Researcher: The target is an EfeO-type cupredoxin-like domain-containing protein from Sphingomonas: MGALLSAGFVSPAAAATRTVVIDQMKYAPVPPLKVGDVVTFVNKDLFRHTVTASNNSFNLDLMPGATGRLHINSAGHAAFYCKYHPGMRGTMDAK

The starting minibinder is: MLREGLSPREYREARREFARKVERTVRYVEERGGESDIRDVEDLLENPEEYFEGFLERFLRER

Structure prediction before any mutation:
């Protein structure tokens, strides 16, 4: 009789990676985040874009086709925008 | 221009997708664009093949 200790190892939740596409002069909506998550921004647009925090706490500068990662280190709300296209704005929320 | 492993049909699809993206971008910028948005569209329209080359490279990577 093979006793598998079954069971799903209940791991501590691994950090999740969330992908946010930038295209058509817009950021896709950022899904709800948790501390420890990584957000990967993928610039699929034809132009250079940034992901710049309104409070200057982060800045990703992304050529067309580039990716950048943002580690979520604290809970809270963050607004961000593109330096080259100030009307491009987004938000993210982490708990 | 055709690359190894890219069919003529895939090339035409890439051309059509690029054209649609350009058209949507121009329309968006005409409706909402600021000065820097307009400059970007002008550069795109003046240099379409350079933008298409970058687009095609990414298109092939993602298929």
């Amino acid at each position: 009789m093979g006793a598998l200790l079954s069971a799903g190892f209940v791991s501590p939740a691994a950090a999740a990676t969330r992908t946010v596409v930038i295209d058509q002069m817009k950021y896709a909506p950022v899904p709800p985040l948790k501390v420890g998550d990584v957000v990967t921004f993928v610039n699929k647009d034809l132009f250079r874009h940034t992901v710049t925090a309104s409070n200057n706490s982060f800045n990703l500068d992304l050529m067309p086709g580039a990716t950048g990662r943002l580690h979520i280190n604290s809970a809270g709300h963050a607004a961000f925008y593109c330096k080259y296209h100030p009307g491009m704005r987004g938000t993210m929320d982490a708990k | 221009m055709l690359r190894e492993g890219l069919s003529p049909r895939e090339y035409r699809e890439a051309r059509r997708e690029f054209a649609r993206k350009v058209e949507r971008t121009v329309r968006y910028v005409e409706e909402r664009g600021g000065e820097s948005d307009i400059r970007d569209v002008e550069d795109l329209l003046e240099n379409p093949e350079e933008y298409f080359e970058g687009f095609l490279e990414r298109f092939l990577r993602e298929r």

How does it sit?

Modeller: All structures and outcomes here are computed predictions, not measurements. Three binder helices meet a surface made mostly of loops. Binder F18, K21, T25, D40, L44 and Y51 surround the hydrophobic target pair L46 and F47. K21 also forms a salt bridge with target D23, while D40 hydrogen-bonds to target H85, and S36 to the backbone of target Y84. Binder R24 rests on target Q24, binder Y28 and D37 on target M25, and binder R58 on target P64 and G65.

Researcher: What do F18→L, Y28→F and Y51→E do together?

Modeller: Predicted affinity falls sharply, and no reliable pose emerges. The original rings cover target L46, M25 and F47. Shrinking one and replacing another with a charge may spoil that cover, but the changes cannot be judged separately.

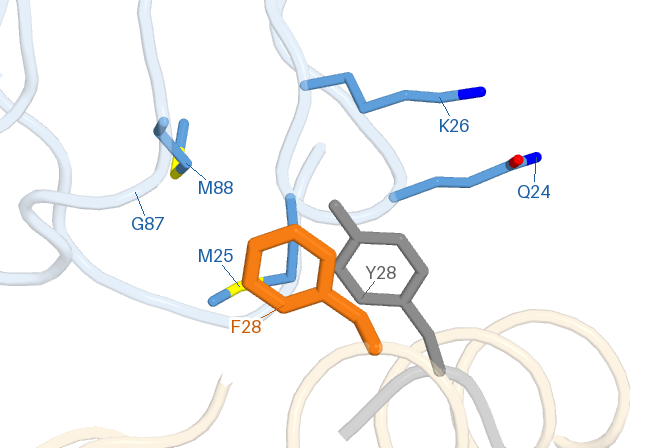
Y28→F near target Q24, M25 and K26, with the old side chain gray, the new one orange and target residues blue. Here and below, any dashes link polar atoms that lie close in one sampled model; the text follows the consensus of the predictions, so the two can differ.

Researcher: And K21→N, T25→W and L44→M?

Modeller: They are far inferior by the score, with no dependable placement. Asparagine cannot keep the salt bridge to target D23, and tryptophan may be too large for threonine's place against target F47.

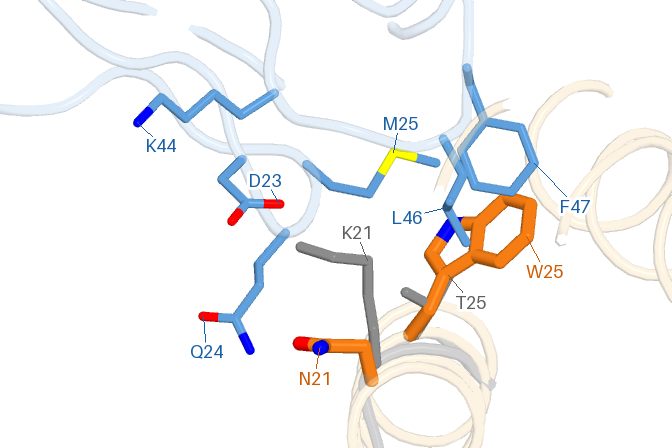
K21→N and T25→W laid onto the earlier pose, near target D23, L46 and F47.

Researcher: What about L44→M alone?

Modeller: It is predicted to be neutral. Leucine touches target L46 and F47, methionine only F47, and binder D37 loses target M25. This tolerance suggests that the previous drop involves the other two changes.

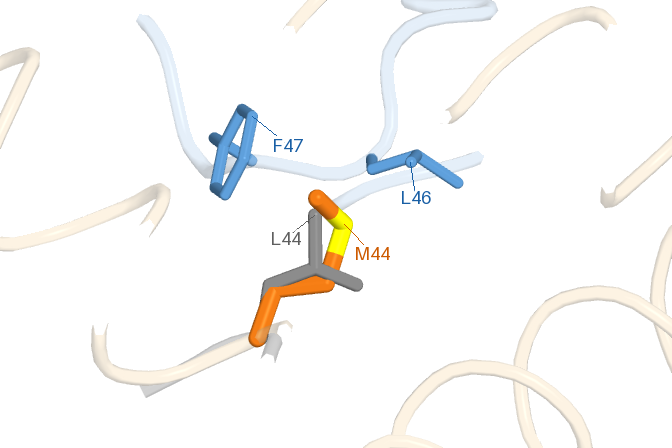
L44→M beside target L46 and F47.

Researcher: How do R32→G, D37→H and E62→M fare?

Modeller: Predicted affinity holds about level. Histidine keeps target M25 and adds H85 and M88, while binder positions 32 and 62 make no lasting contact before or after. The extra packing brings no evident gain.

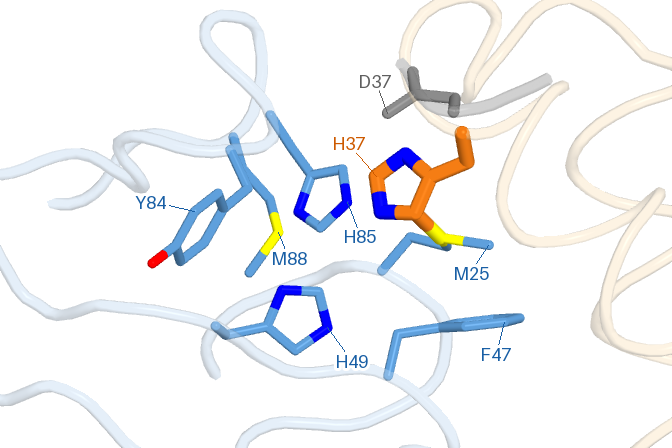
D37→H near target M25, H85 and M88.

Researcher: What happens with D40→Y?

Modeller: It is predicted to be strongly deleterious, leaving the pose uncertain. Aspartate lies against target F47 and hydrogen-bonds to target H85, and a bulky ring probably cannot reproduce that compact polar fit.

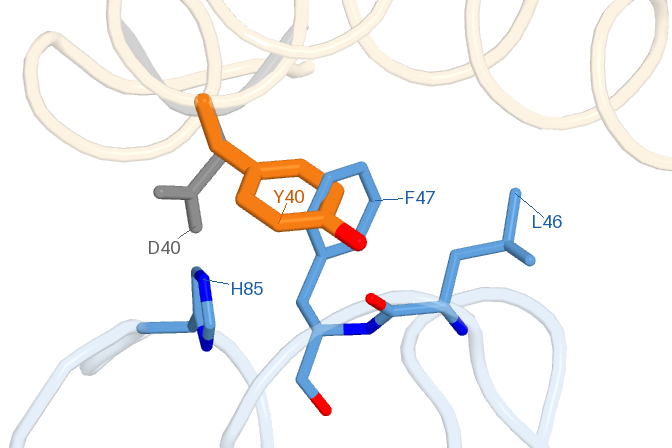
D40→Y laid onto the earlier pose, near target L46, F47 and H85.

Researcher: And V22→T?

Modeller: It scores about the same. Both side chains only graze target L46, which may be why a hydroxyl matters little.

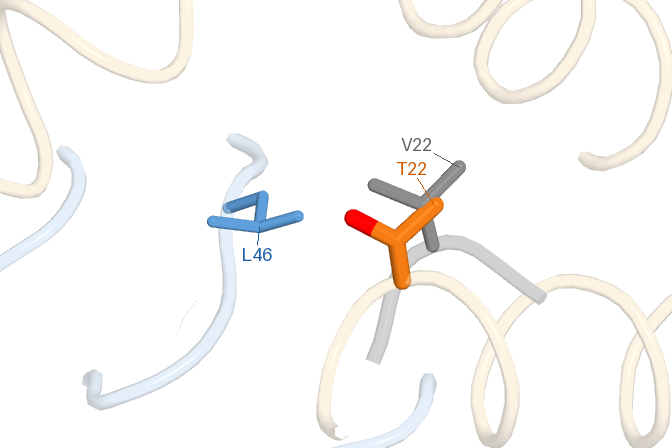
V22→T beside target L46.

Researcher: What about G34→S?

Modeller: The prediction is neutral. Neither glycine nor serine at this binder loop position engages the target consistently.

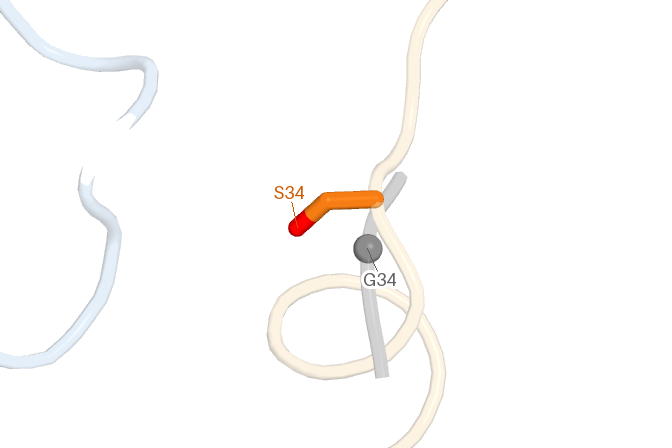
G34→S, with no target residue near enough to draw.

Researcher: And E62→Q?

Modeller: Predicted affinity is essentially unchanged. Glutamate has no stable partner, and glutamine merely brushes target K44. Binder R58, in the same helix, loses target G65 without apparent cost.

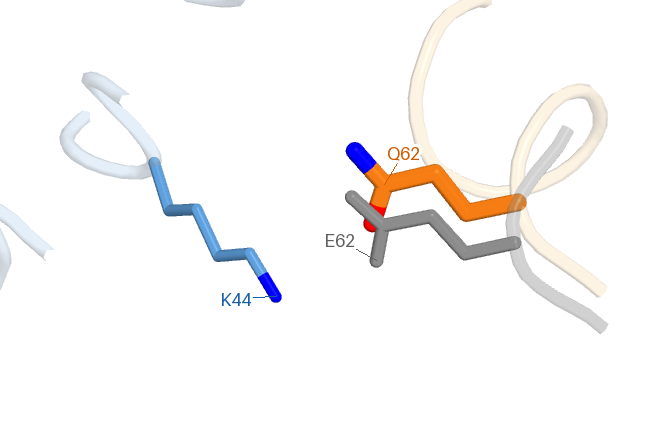
E62→Q near target K44.

Researcher: What comes of R24→F, D37→I and D40→Q?

Modeller: They are inferior by the score, so the starting design remains the incumbent. The old residues touch target Q24, M25, F47 and H85, but the new ones cannot be placed reliably. Disturbing binder D40's hydrogen bond is one possible cause.

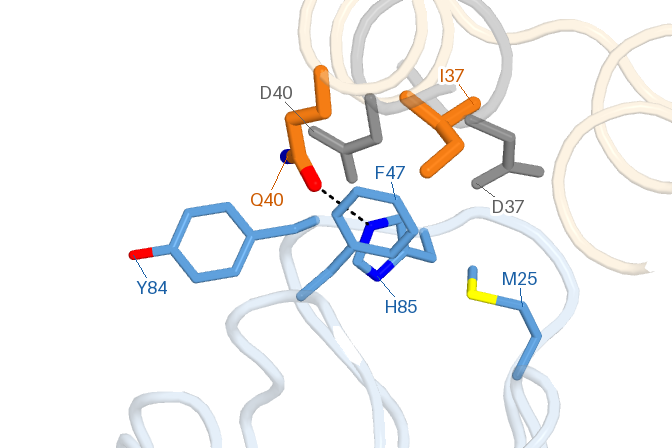
D37→I and D40→Q near target M25, F47, Y84 and H85.

Researcher: And D37→A alone?

Modeller: Predicted affinity rises, and this becomes the incumbent. Both residues touch target M25, so the contacts alone don't explain it. A small, uncharged side chain may suit that hydrophobic neighbour, and alanine also favors a helix.

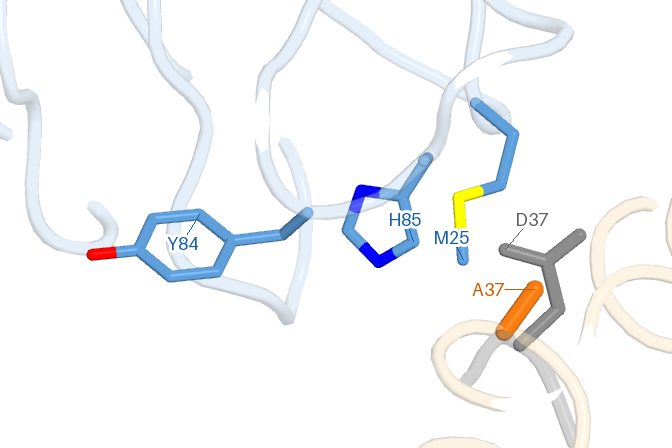
D37→A near target M25, Y84 and H85.

Researcher: What does Y28→V do on that background?

Modeller: It is predicted to be beneficial and is carried forward. Tyrosine lies on target M25, whereas valine meets target Q24. Binder V41 gains target F47 and binder Y51 regains target L46, although binder R32 approaches the similarly charged target K26. The smaller side chain may let the helices settle better.

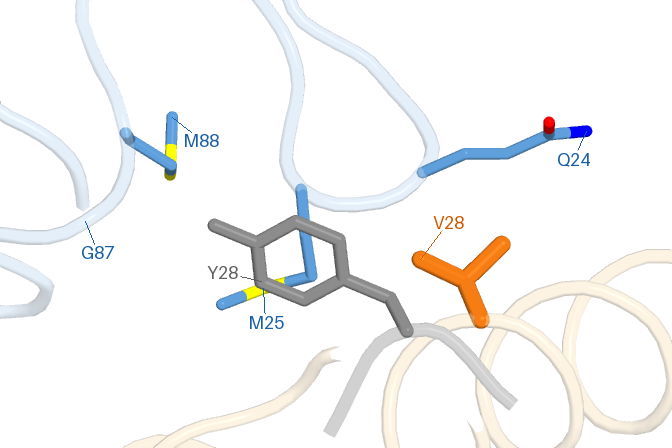
Y28→V near target Q24, M25, G87 and M88.

Researcher: And R24→I?

Modeller: It is about level with the incumbent by the score and is not kept. Either residue rests against target Q24, suggesting that the charge is dispensable.

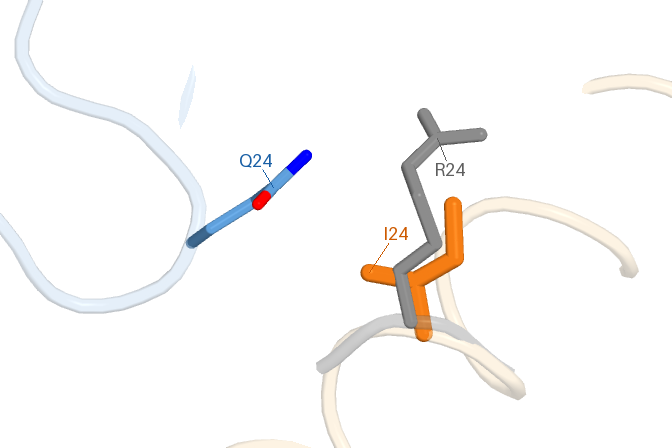
R24→I beside target Q24.

Researcher: How about S36→T, A37→M and D40→W?

Modeller: Predicted affinity falls. Threonine meets target H85 and P86, methionine extends alanine's now faint contacts to target G87 and M88, and tryptophan spreads over target F47, R48, Y84 and H85. However, the hydrogen bonds to target Y84 and H85 disappear, and broader packing apparently does not replace them.

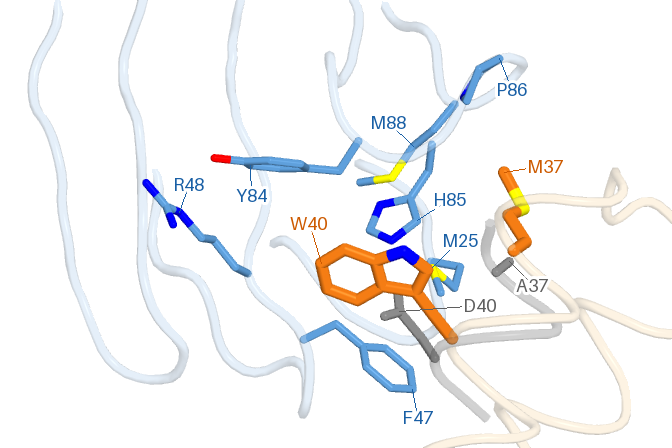
D40→W and A37→M among target M25, F47, R48, Y84, H85 and M88.

Researcher: What about F18→A, R24→N and R32→I?

Modeller: This trial is far inferior by the score. Asparagine adds a hydrogen bond to target Q24, and isoleucine trades the like-charge pairing for contact with target G87. But alanine loses phenylalanine's hold on target L46, and binder V41 leaves target F47. Uncovering that pair plausibly outweighs the gains.

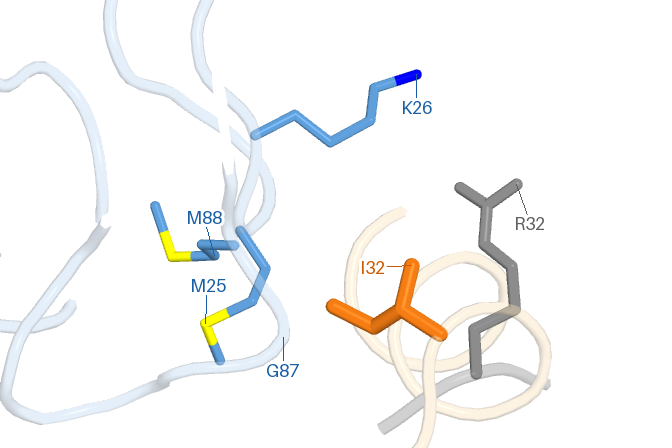
R32→I near target M25, K26, G87 and M88.

Researcher: And S36→L alone?

Modeller: It is predicted to be deleterious. Leucine touches target Y84 but lacks the hydroxyl to bond with its backbone. Binder V28, V29 and R32 gain contact with target M25, while binder V41 loses target F47. Since threonine also loses the bond in the earlier combination, serine's small size may matter alongside its hydroxyl.

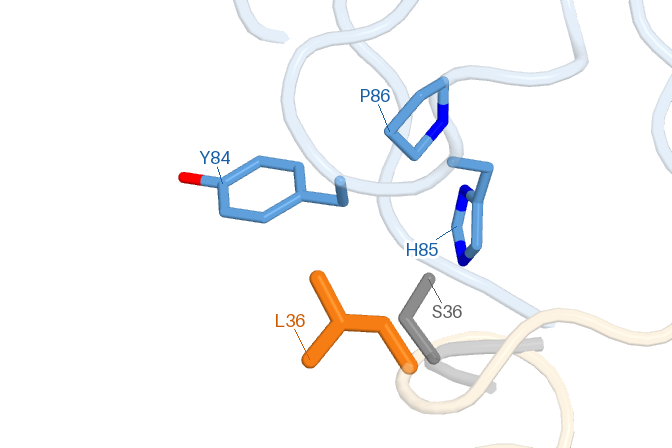
S36→L beside target Y84, H85 and P86.

Researcher: What do M1→P, R20→E and R58→A give?

Modeller: Predicted affinity falls. Binder positions 1 and 20 have no persistent target contact either way. Arginine 58 lies against target P64, whereas alanine only skims target G65. That loss may be responsible, though effects within the binder remain possible.

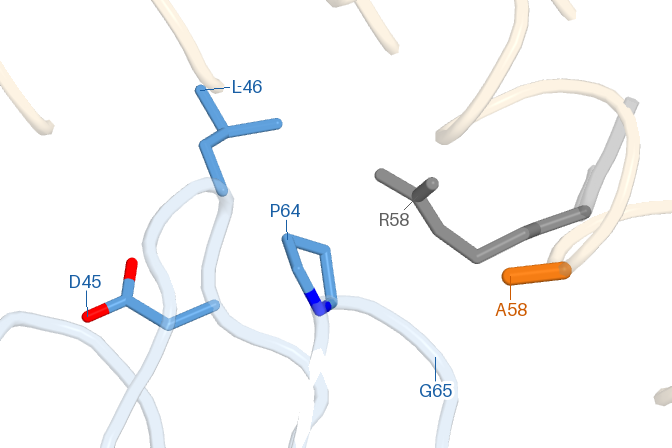
R58→A near target D45, L46, P64 and G65.

Researcher: And F18→L, K21→I and R24→V?

Modeller: They are predicted to be strongly deleterious, with no trustworthy pose. In the incumbent, F18 and K21 both cover target L46, and K21 also bonds to target D23 and the backbone of target K44. Isoleucine can make neither polar link. Since binder position 24 tolerates isoleucine against target Q24, the other two changes are likelier causes.

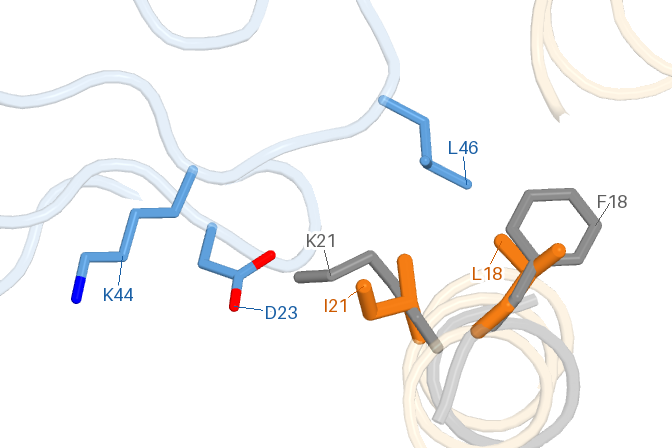
K21→I and F18→L laid onto the earlier pose, near target D23, K44 and L46.

Researcher: What about R32→G, G34→E and V41→A?

Modeller: They are superior by the score and join the incumbent. Glycine removes the positive charge near target K26. Glutamate gives the previously unengaged loop position contact with target H85 and a hydrogen bond to the backbone of target G87. Alanine keeps little of valine's contact with target F47, while binder V28 gains target M25. Less repulsion and the new bond may both help, but no change is isolated.

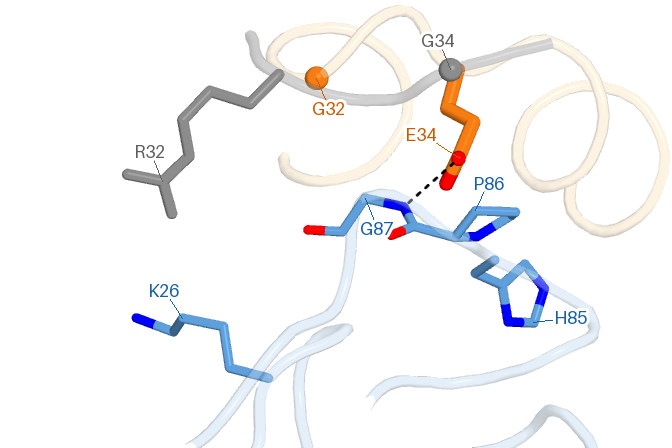
G34→E and R32→G near target K26, H85, P86 and G87.

Researcher: Which design is best overall?

Modeller: The one carrying Y28→V, R32→G, G34→E, D37→A and V41→A. It is far superior to the start by the score, with a confidently predicted interface: MLREGLSPREYREARREFARKVERTVRVVEEGGEESAIRDAEDLLENPEEYFEGFLERFLRER

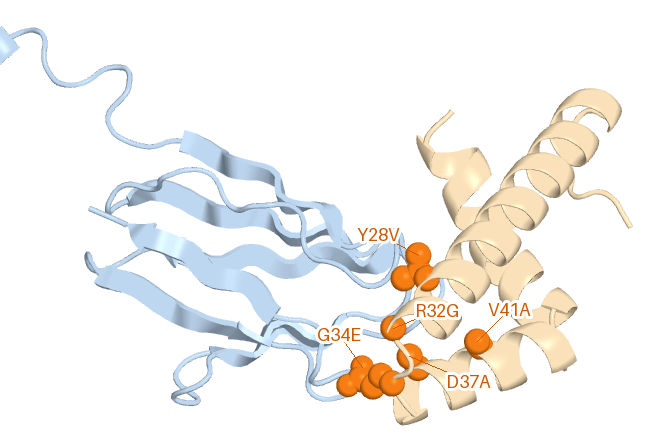
The final complex, with the target pale blue, the binder pale orange and side chains that differ from the start as orange spheres.

Researcher: What does this target want from a binder?

Modeller: The predictions favor covering target L46 and F47 with aromatic binder residues at 18 and 51, compact T25, and leucine or methionine at 44. Around that patch they favor specific polar links from the binder: K21 to target D23 and K44, S36 to target Y84, D40 to target H85, and possibly E34 to target G87. Binder R58 adds a long side chain against target P64 and G65. Single changes support keeping S36 and D40, while the case for F18, K21, T25, Y51 and R58 rests on combinations.

Near target M25, the predictions prefer small nonpolar binder residues, valine at 28 and alanine at 37. They argue against stripping cover from target L46, trading hydrogen bonds at binder 36 and 40 for bulk, and perhaps placing positive charge beside target K26.